Mutating an antibody Fv against an AsnC-like protein

The target was an AsnC-like helix-turn-helix protein, or possibly a single domain of one, with this sequence: MVHAYILVQTEVGRISTVASAIAEIPGVVSAEEAIGPYDVIVRAQAPDMDELGRLVIAQVQAVEGITRTLTCSVVSV

The site was mostly helical surface with some adjoining loop, where small and hydrophobic side chains lay among charged ones.

The binder started as this antibody Fv: VH: QVQLVQSGAEVKKPGASVKVSCKAFGYIFTHFFIHWVRQAPGQGLEWVGWIDPFDGKTNYAQKFQGRVTMTRDTSISTAYMELSRLRSDDTAVYYCARSISPRTKLAIWGQGTMVTVSS VL: DIQMTQSPSSVSASVGDRVTIACRASESIDFWLNWYQQRPGKAPQLLIYAADFLQSGVPSRFSGSGSGTDFTLTINSLQPEDFATYYCQQSDSSRATFGGGTKLEIK

Numbering is sequential along each chain and follows no antibody scheme, and binder residues are marked heavy or light. All structures and outcomes here were predicted by computation, and none was checked at the bench.

In the starting model, the heavy chain covered the target helix from Ser16 to Glu24 and formed salt bridges with target Arg14, Glu24 and Glu64. The light chain lay along the target helix from Glu51 to Ala62. Each variant was built on and compared with the reference, meaning the best design up to that point.

The first variant combined heavy p.Ile100Val with light p.Tyr49Val, and computed binding went down sharply. Heavy Ile100, in CDR-H3, had rested against target Ala21, Glu24 and Ile25, while light Tyr49, a framework residue, had covered target Leu55. The variant could not be placed reliably on the target. Valine is smaller than either residue, so lost packing was a plausible cause.

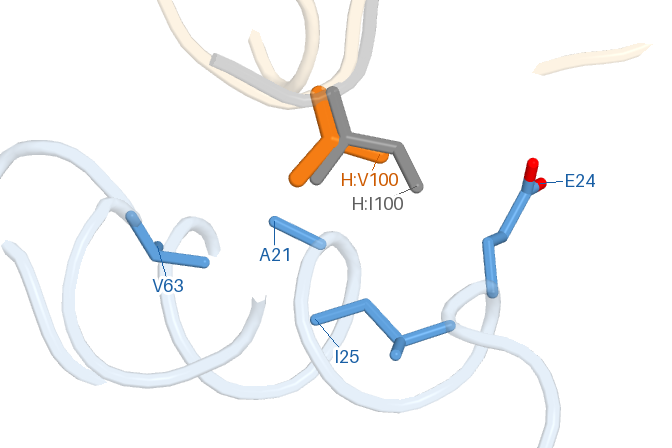
Heavy p.Ile100Val beside target Ala21, Glu24, Ile25 and Val63, with the old side chain gray, the new one orange and target residues blue. In every panel, a dashed line is a polar contact in that particular model; the description keeps to bonds found in a majority of the models.

With heavy p.Phe54Arg and heavy p.Arg98Tyr, predicted affinity fell steeply. Heavy Phe54 in CDR-H2 had lain against target Arg14 and Thr17, and heavy Arg98 in CDR-H3 had paired with target Glu24. No trustworthy pose emerged, but the charges suggested an explanation: one mutation put a positive group near a target arginine, and the other took away a glutamate's partner.

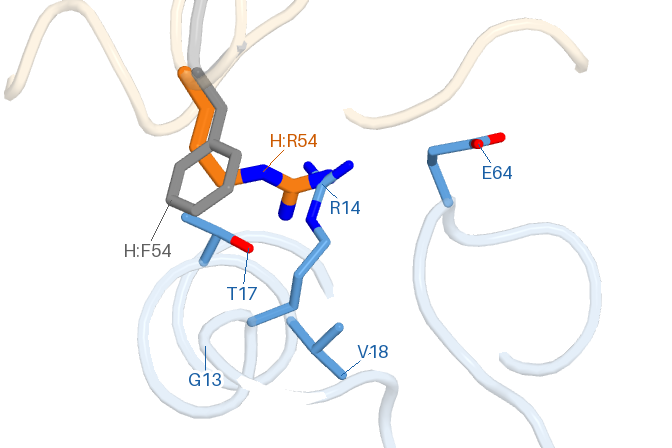
Heavy p.Phe54Arg, laid onto the earlier design's pose, near target Arg14, Thr17 and Glu64.

Heavy p.Ser101Ala with light p.Trp32Phe came out far behind in the prediction. Heavy Ser101 in CDR-H3 had hydrogen-bonded to the backbone of target Ala62, and light Trp32 in CDR-L1 had spanned target Ala58, Gln59 and Ala62. The new arrangement was uncertain. Conservative as they looked, these mutations removed a hydroxyl and shrank a ring over the same patch, which may have loosened it.

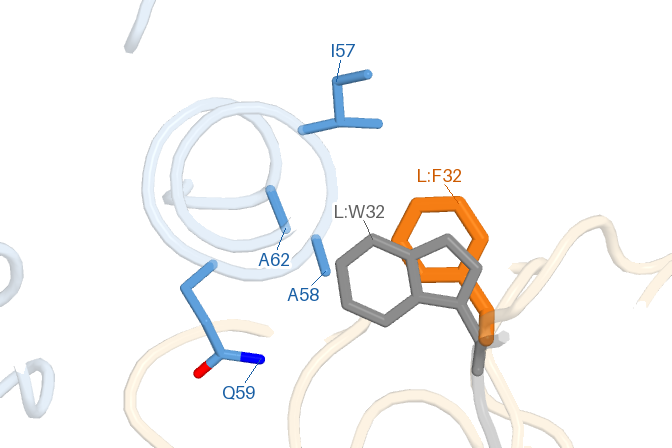
Light p.Trp32Phe with target Ile57, Ala58, Gln59 and Ala62.

Heavy p.Thr30Lys and heavy p.Lys105Glu left computed binding essentially unchanged. Heavy position 30, in CDR-H1, only grazed target Thr17 with either side chain. In CDR-H3, heavy position 105 traded a glancing contact with target Pro26 for one with Gln59. Such marginal involvement probably explained why even a charge reversal was tolerated. The starting design remained the reference.

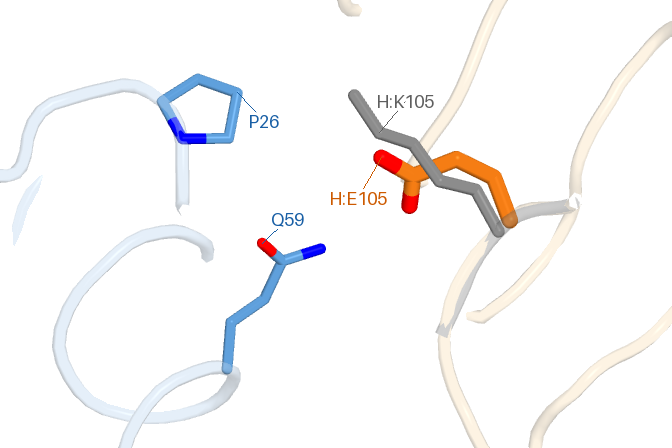
Heavy p.Lys105Glu near target Pro26 and Gln59.

Pairing heavy p.Phe32Lys with light p.Tyr49His made the modelled interaction much weaker. Heavy Phe32 in CDR-H1 had covered target Ala21 and Glu24, and light Tyr49 had met target Leu55. A lysine might in principle pair with that glutamate, but it lacks a ring's broad nonpolar face. Without a dependable pose, neither mutation's role could be established.

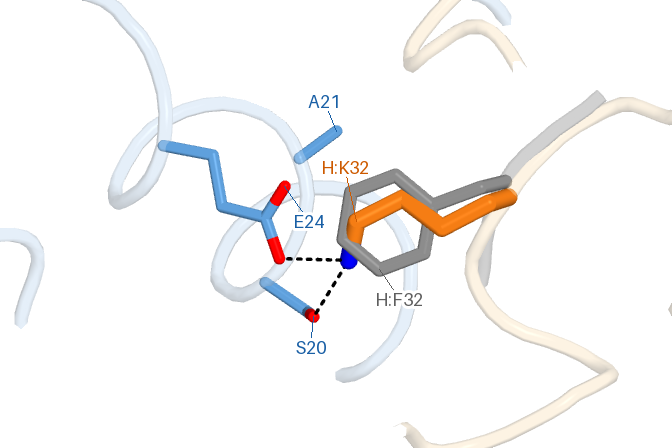
Heavy p.Phe32Lys beside target Ser20, Ala21 and Glu24.

When heavy p.Thr30Lys was combined with heavy p.Lys105Gln, predicted affinity rose. Heavy Lys30 made no lasting target contact, whereas heavy Gln105 hydrogen-bonded to target Gln59, replacing the lysine's faint touch on target Pro26. The earlier glutamate variant had also carried heavy Lys30, so the advantage over it belonged to the glutamine. Perhaps a neutral amide, able both to donate and to accept hydrogen bonds, suited this edge better than a charge. Both mutations entered the reference.

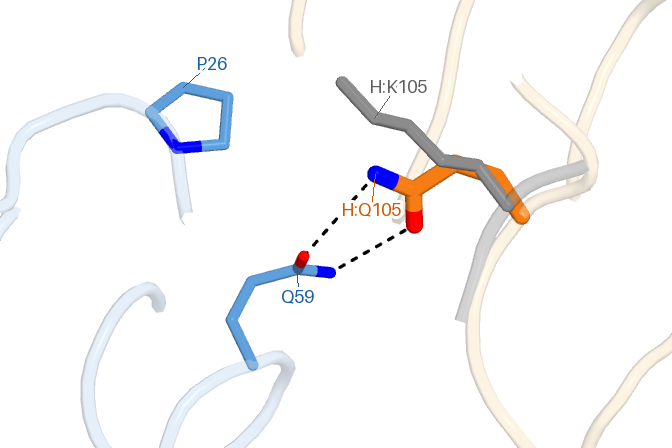
Heavy p.Lys105Gln with target Pro26 and Gln59.

Heavy p.Asp55Phe with heavy p.Ser101Phe was predicted to diminish binding greatly. Heavy Asp55 in CDR-H2 had had no consistent partner, while heavy Ser101 had bonded to the backbone of target Ala62. The model found no convincing placement. A bulky ring unable to make that bond seemed the likelier problem, although it was not tested alone.

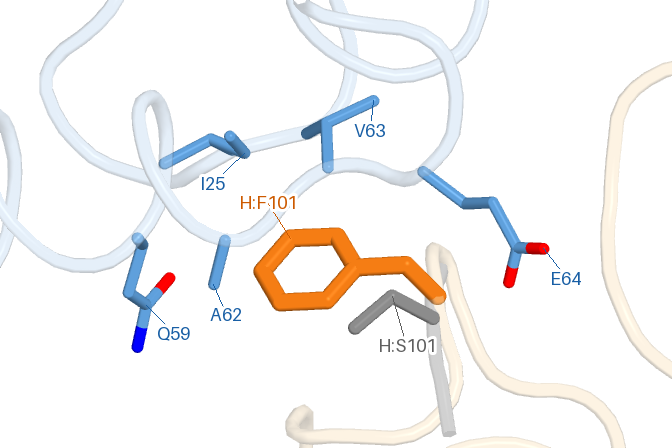
Heavy p.Ser101Phe among target Ile25, Gln59, Ala62, Val63 and Glu64.

Heavy p.Phe54Ile and heavy p.Gln105Tyr sent computed binding a long way down. The isoleucine scarcely reached target Arg14 and Thr17, where the ring had packed. The tyrosine lost the hydrogen bond to target Gln59 and merely brushed that residue, Glu24 and Pro26. Light Phe31 in CDR-L1 also lost its packing against target Ile57. Hydrophobicity alone may have been a poor substitute for a flat ring beside arginine.

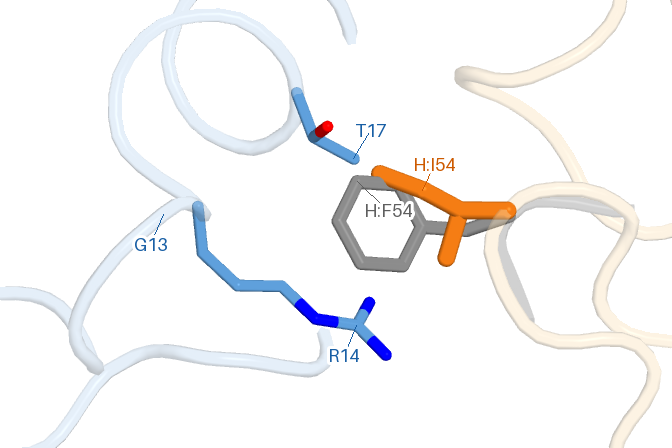
Heavy p.Phe54Ile next to target Gly13, Arg14 and Thr17.

The variant carrying heavy p.Asp55Pro and light p.Tyr49His came out far behind in the prediction. Heavy position 55 still had no stable contact. Light Tyr49 had packed against target Pro26 and Gln59 in this reference, and histidine instead hydrogen-bonded to Gln59, while heavy Gln105 lost its own bond there. Light Trp32 left target Ala62, light Phe31 moved from target Ile57 to Arg54, and light Phe53 gained target Leu55. The new contacts apparently did not repay the losses, though proline may also have strained CDR-H2.

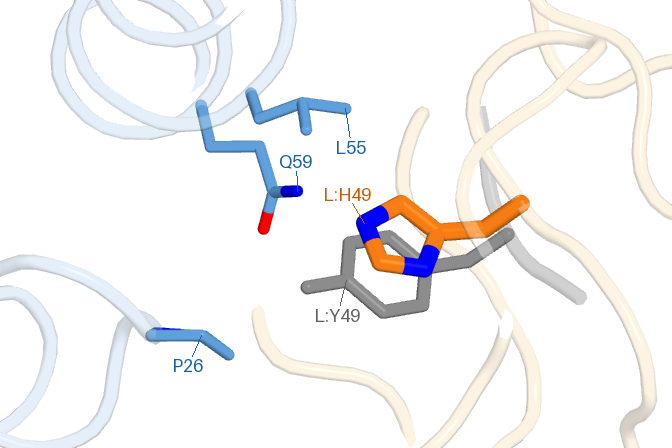
Light p.Tyr49His with target Pro26, Leu55 and Gln59.

For heavy p.Phe54Tyr with heavy p.Ser101Lys, the fall in predicted affinity was large. No reliable structure showed what became of the ring's contacts with target Arg14 and Thr17, or the serine's bond to target Ala62. Alanine, phenylalanine and lysine at heavy position 101 had now all accompanied steep losses, suggesting a need for a small hydroxyl side chain, although each had come with a second mutation.

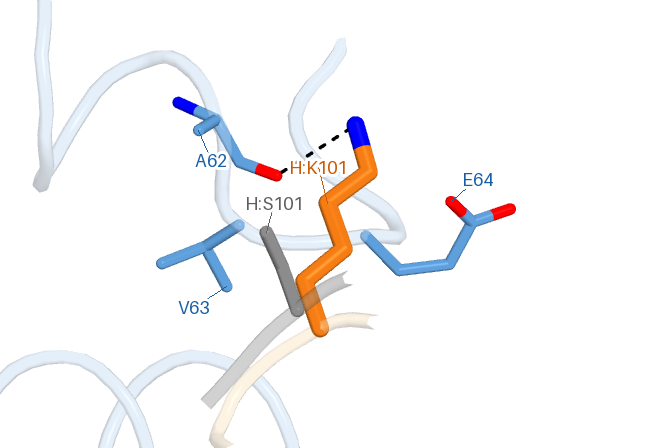
Heavy p.Ser101Lys beside target Ala62, Val63 and Glu64.

With heavy p.Phe32His and light p.Phe53Asn, the modelled interaction got weaker. Histidine preserved the packing against target Ala21 and Glu24, but the asparagine in CDR-L2 only skimmed target Glu51 and Arg54, where the ring had lain. Heavy Gln105 and light Tyr49 lost their interactions with target Gln59, while heavy Arg103 gained packing on target Ala62 and light Phe31 shifted from target Ile57 to Arg54. These changes pointed more toward the missing light-chain ring, without proving it responsible.

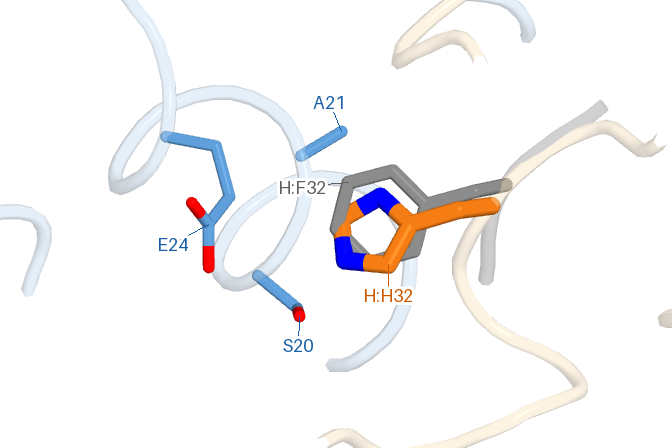
Heavy p.Phe32His near target Ser20, Ala21 and Glu24.

Heavy p.Phe29Leu together with light p.Phe53Tyr was predicted to boost binding. Light Tyr53 kept the packing against target Glu51 and Arg54, extended it to Leu55 and hydrogen-bonded to Arg54. Light Phe31 exchanged target Ile57 for Arg54, and light Trp32 exchanged target Ala62 for Gln59. Heavy Gln105 lost its bond to target Gln59, which was evidently dispensable. Heavy position 29 in CDR-H1 had no persistent target contact before or after, but could have influenced the loop's shape. Both mutations were carried forward.

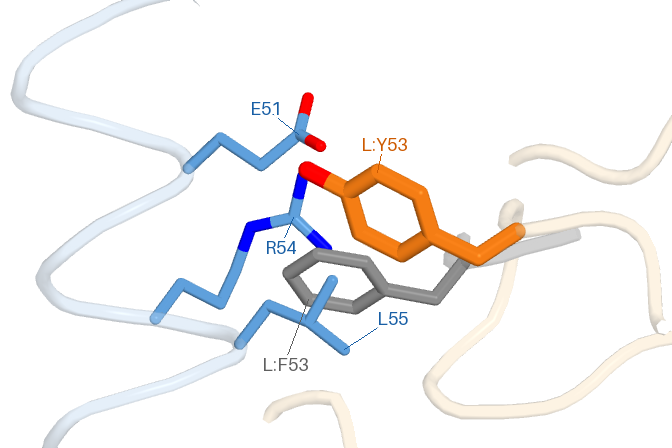
Light p.Phe53Tyr with target Glu51, Arg54 and Leu55.

After light p.Ala50Glu and light p.Asp52Tyr, both in CDR-L2, computed binding went down. Target Arg54 had been held by a backbone hydrogen bond from light Ala50 and a salt bridge from light Asp52. The new glutamate instead packed against and hydrogen-bonded to target Gln59, and the tyrosine hardly reached Arg54. Moving the negative charge along the loop seemed to cost more at the arginine than it recovered elsewhere.

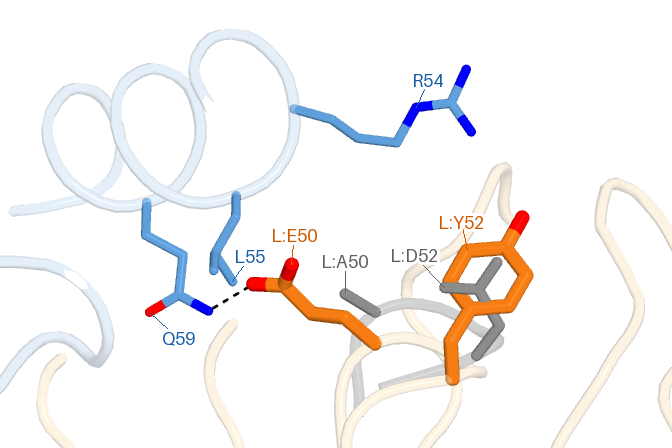
Light p.Ala50Glu and light p.Asp52Tyr beside target Arg54, Leu55 and Gln59.

Heavy p.Arg98Gly with heavy p.Gln105Tyr weakened the modelled interaction severely. Heavy Gln105 had by then only grazed target Gln59, whereas heavy Arg98 had still formed its salt bridge with target Glu24. The pose was too uncertain to interpret. Both replacements of this arginine had accompanied large losses, consistent with an important charge pair, but heavy Tyr105 had also appeared in an earlier large loss.

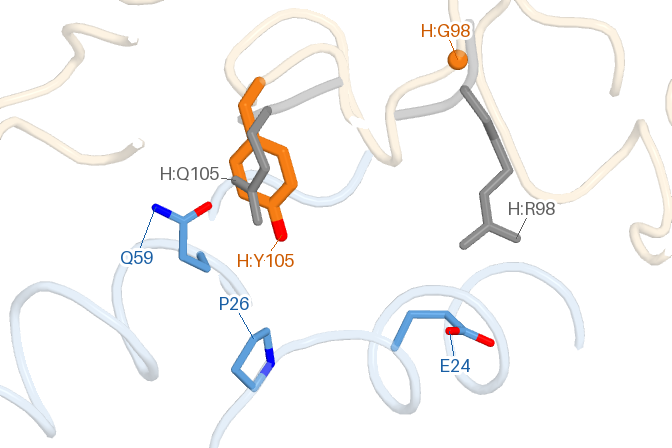
Heavy p.Arg98Gly and heavy p.Gln105Tyr with target Glu24, Pro26 and Gln59.

Heavy p.Phe32Ile and heavy p.Phe33Ala, neighbours in CDR-H1, lowered predicted affinity. The isoleucine kept only a trace of contact with target Glu24, and the alanine lost the ring's packing against target Glu64. The binder shifted, bringing heavy Leu29 and Lys30 onto target Glu24 and moving heavy His31 from target Thr17 to Ala21. Heavy Asp52 and Phe54 both lost their hold on target Arg14. Together, the rings probably helped keep the heavy chain in register.

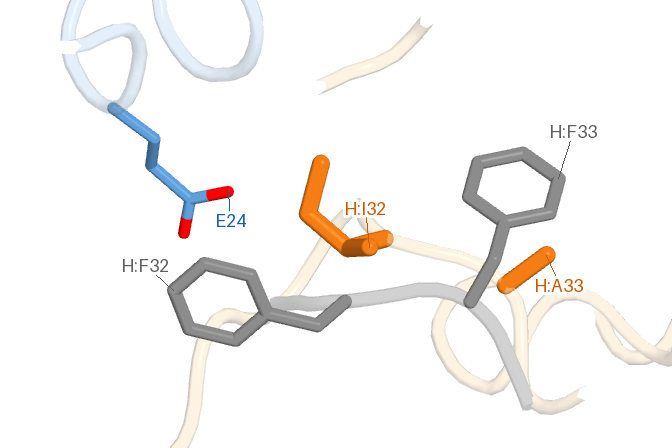
Heavy p.Phe32Ile and heavy p.Phe33Ala near target Glu24, with the old binder laid onto the new pose.

Combining heavy p.Asp52Gln with light p.Phe31Gln was predicted to diminish binding sharply. In CDR-H2, the salt bridge from heavy Asp52 to target Arg14 gave way to faint contacts with Arg14 and Glu64, although heavy Asp55 picked up the arginine. Light Gln31 hydrogen-bonded to target Arg54, including its backbone, in place of ring packing on Arg54 and Ala58. Exposed hydrogen bonds compete with water, which may explain why they compensated so poorly.

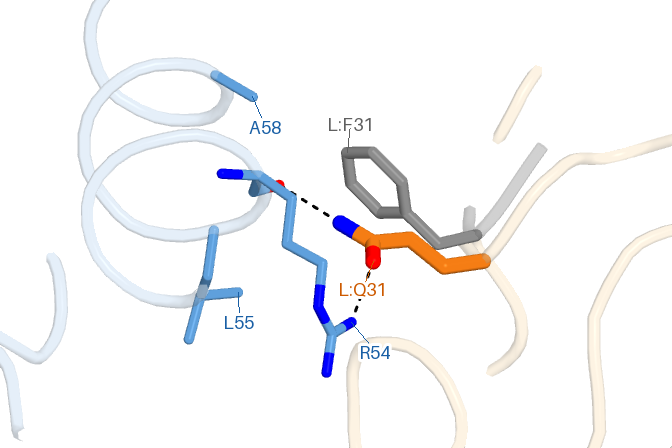
Light p.Phe31Gln beside target Arg54, Leu55 and Ala58.

Heavy p.Arg103Lys with the reversion light p.Tyr53Phe came out ahead in the prediction. In CDR-H3, heavy Lys103 settled against target Ala62, which the arginine had only brushed, and heavy Thr104 gained packing on target Gln59. Light Phe53 gave up the hydrogen bond to target Arg54 but still covered Glu51, Arg54 and Leu55. A better-seated CDR-H3 was a reasonable explanation, though the mutations were not separated. Both were kept.

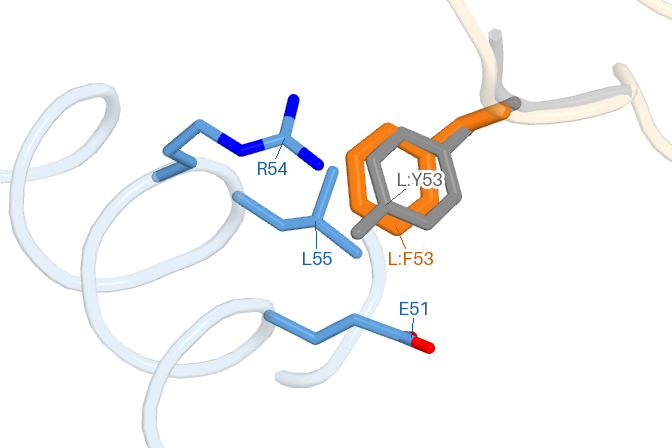
Light p.Tyr53Phe with target Glu51, Arg54 and Leu55.

That variant was the best overall, far ahead of the start in computed binding, with an interface predicted at moderate confidence. It carried heavy p.Phe29Leu, p.Thr30Lys, p.Arg103Lys and p.Lys105Gln, while its light chain had returned to the starting sequence.

The final design was: VH: QVQLVQSGAEVKKPGASVKVSCKAFGYILKHFFIHWVRQAPGQGLEWVGWIDPFDGKTNYAQKFQGRVTMTRDTSISTAYMELSRLRSDDTAVYYCARSISPKTQLAIWGQGTMVTVSS VL: DIQMTQSPSSVSASVGDRVTIACRASESIDFWLNWYQQRPGKAPQLLIYAADFLQSGVPSRFSGSGSGTDFTLTINSLQPEDFATYYCQQSDSSRATFGGGTKLEIK

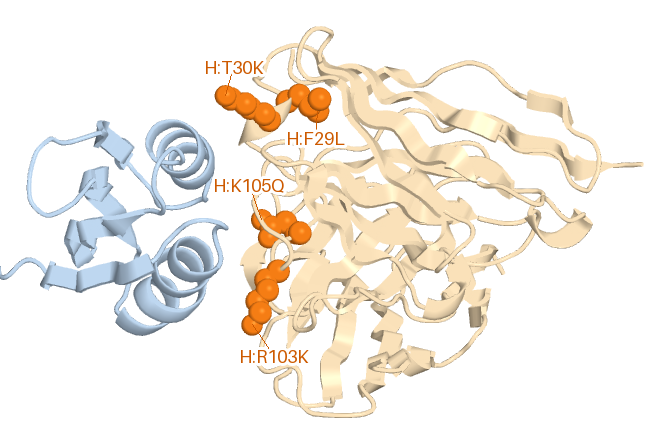
The whole final complex, with the target pale blue, the binder pale orange and side chains that differ from the start as orange spheres.

Since mutations came in pairs, most preferences at single positions remained inferences. The predictions favored broad nonpolar side chains over the helices: heavy Phe32 and Ile100 around target Ala21 and Glu24, and the rings of light Phe31, Trp32, Tyr49 and Phe53 along target Glu51 to Gln59. At light position 53, either phenylalanine or tyrosine served. Heavy Phe54 and Phe33 extended the aromatic cover to target Arg14 and Glu64.

They also favored complementary charges, with heavy Asp52 facing target Arg14, heavy Arg98 facing target Glu24 and light Asp52 facing target Arg54. The salt bridge from heavy Lys57 to target Glu64 and the hydrogen bond from heavy His31 to target Ser20 were present at both start and finish, but neither residue was mutated. Near target Gln59 and Ala62, the preferred heavy CDR-H3 had a small serine at 101, lysine at 103 and neutral glutamine at 105. The changes to avoid, on these predictions, were shrinking contact rings or trading them for polar groups, breaking salt bridges and replacing heavy Ser101. The modelled gains came from adjusting the margins while keeping that core chemistry intact.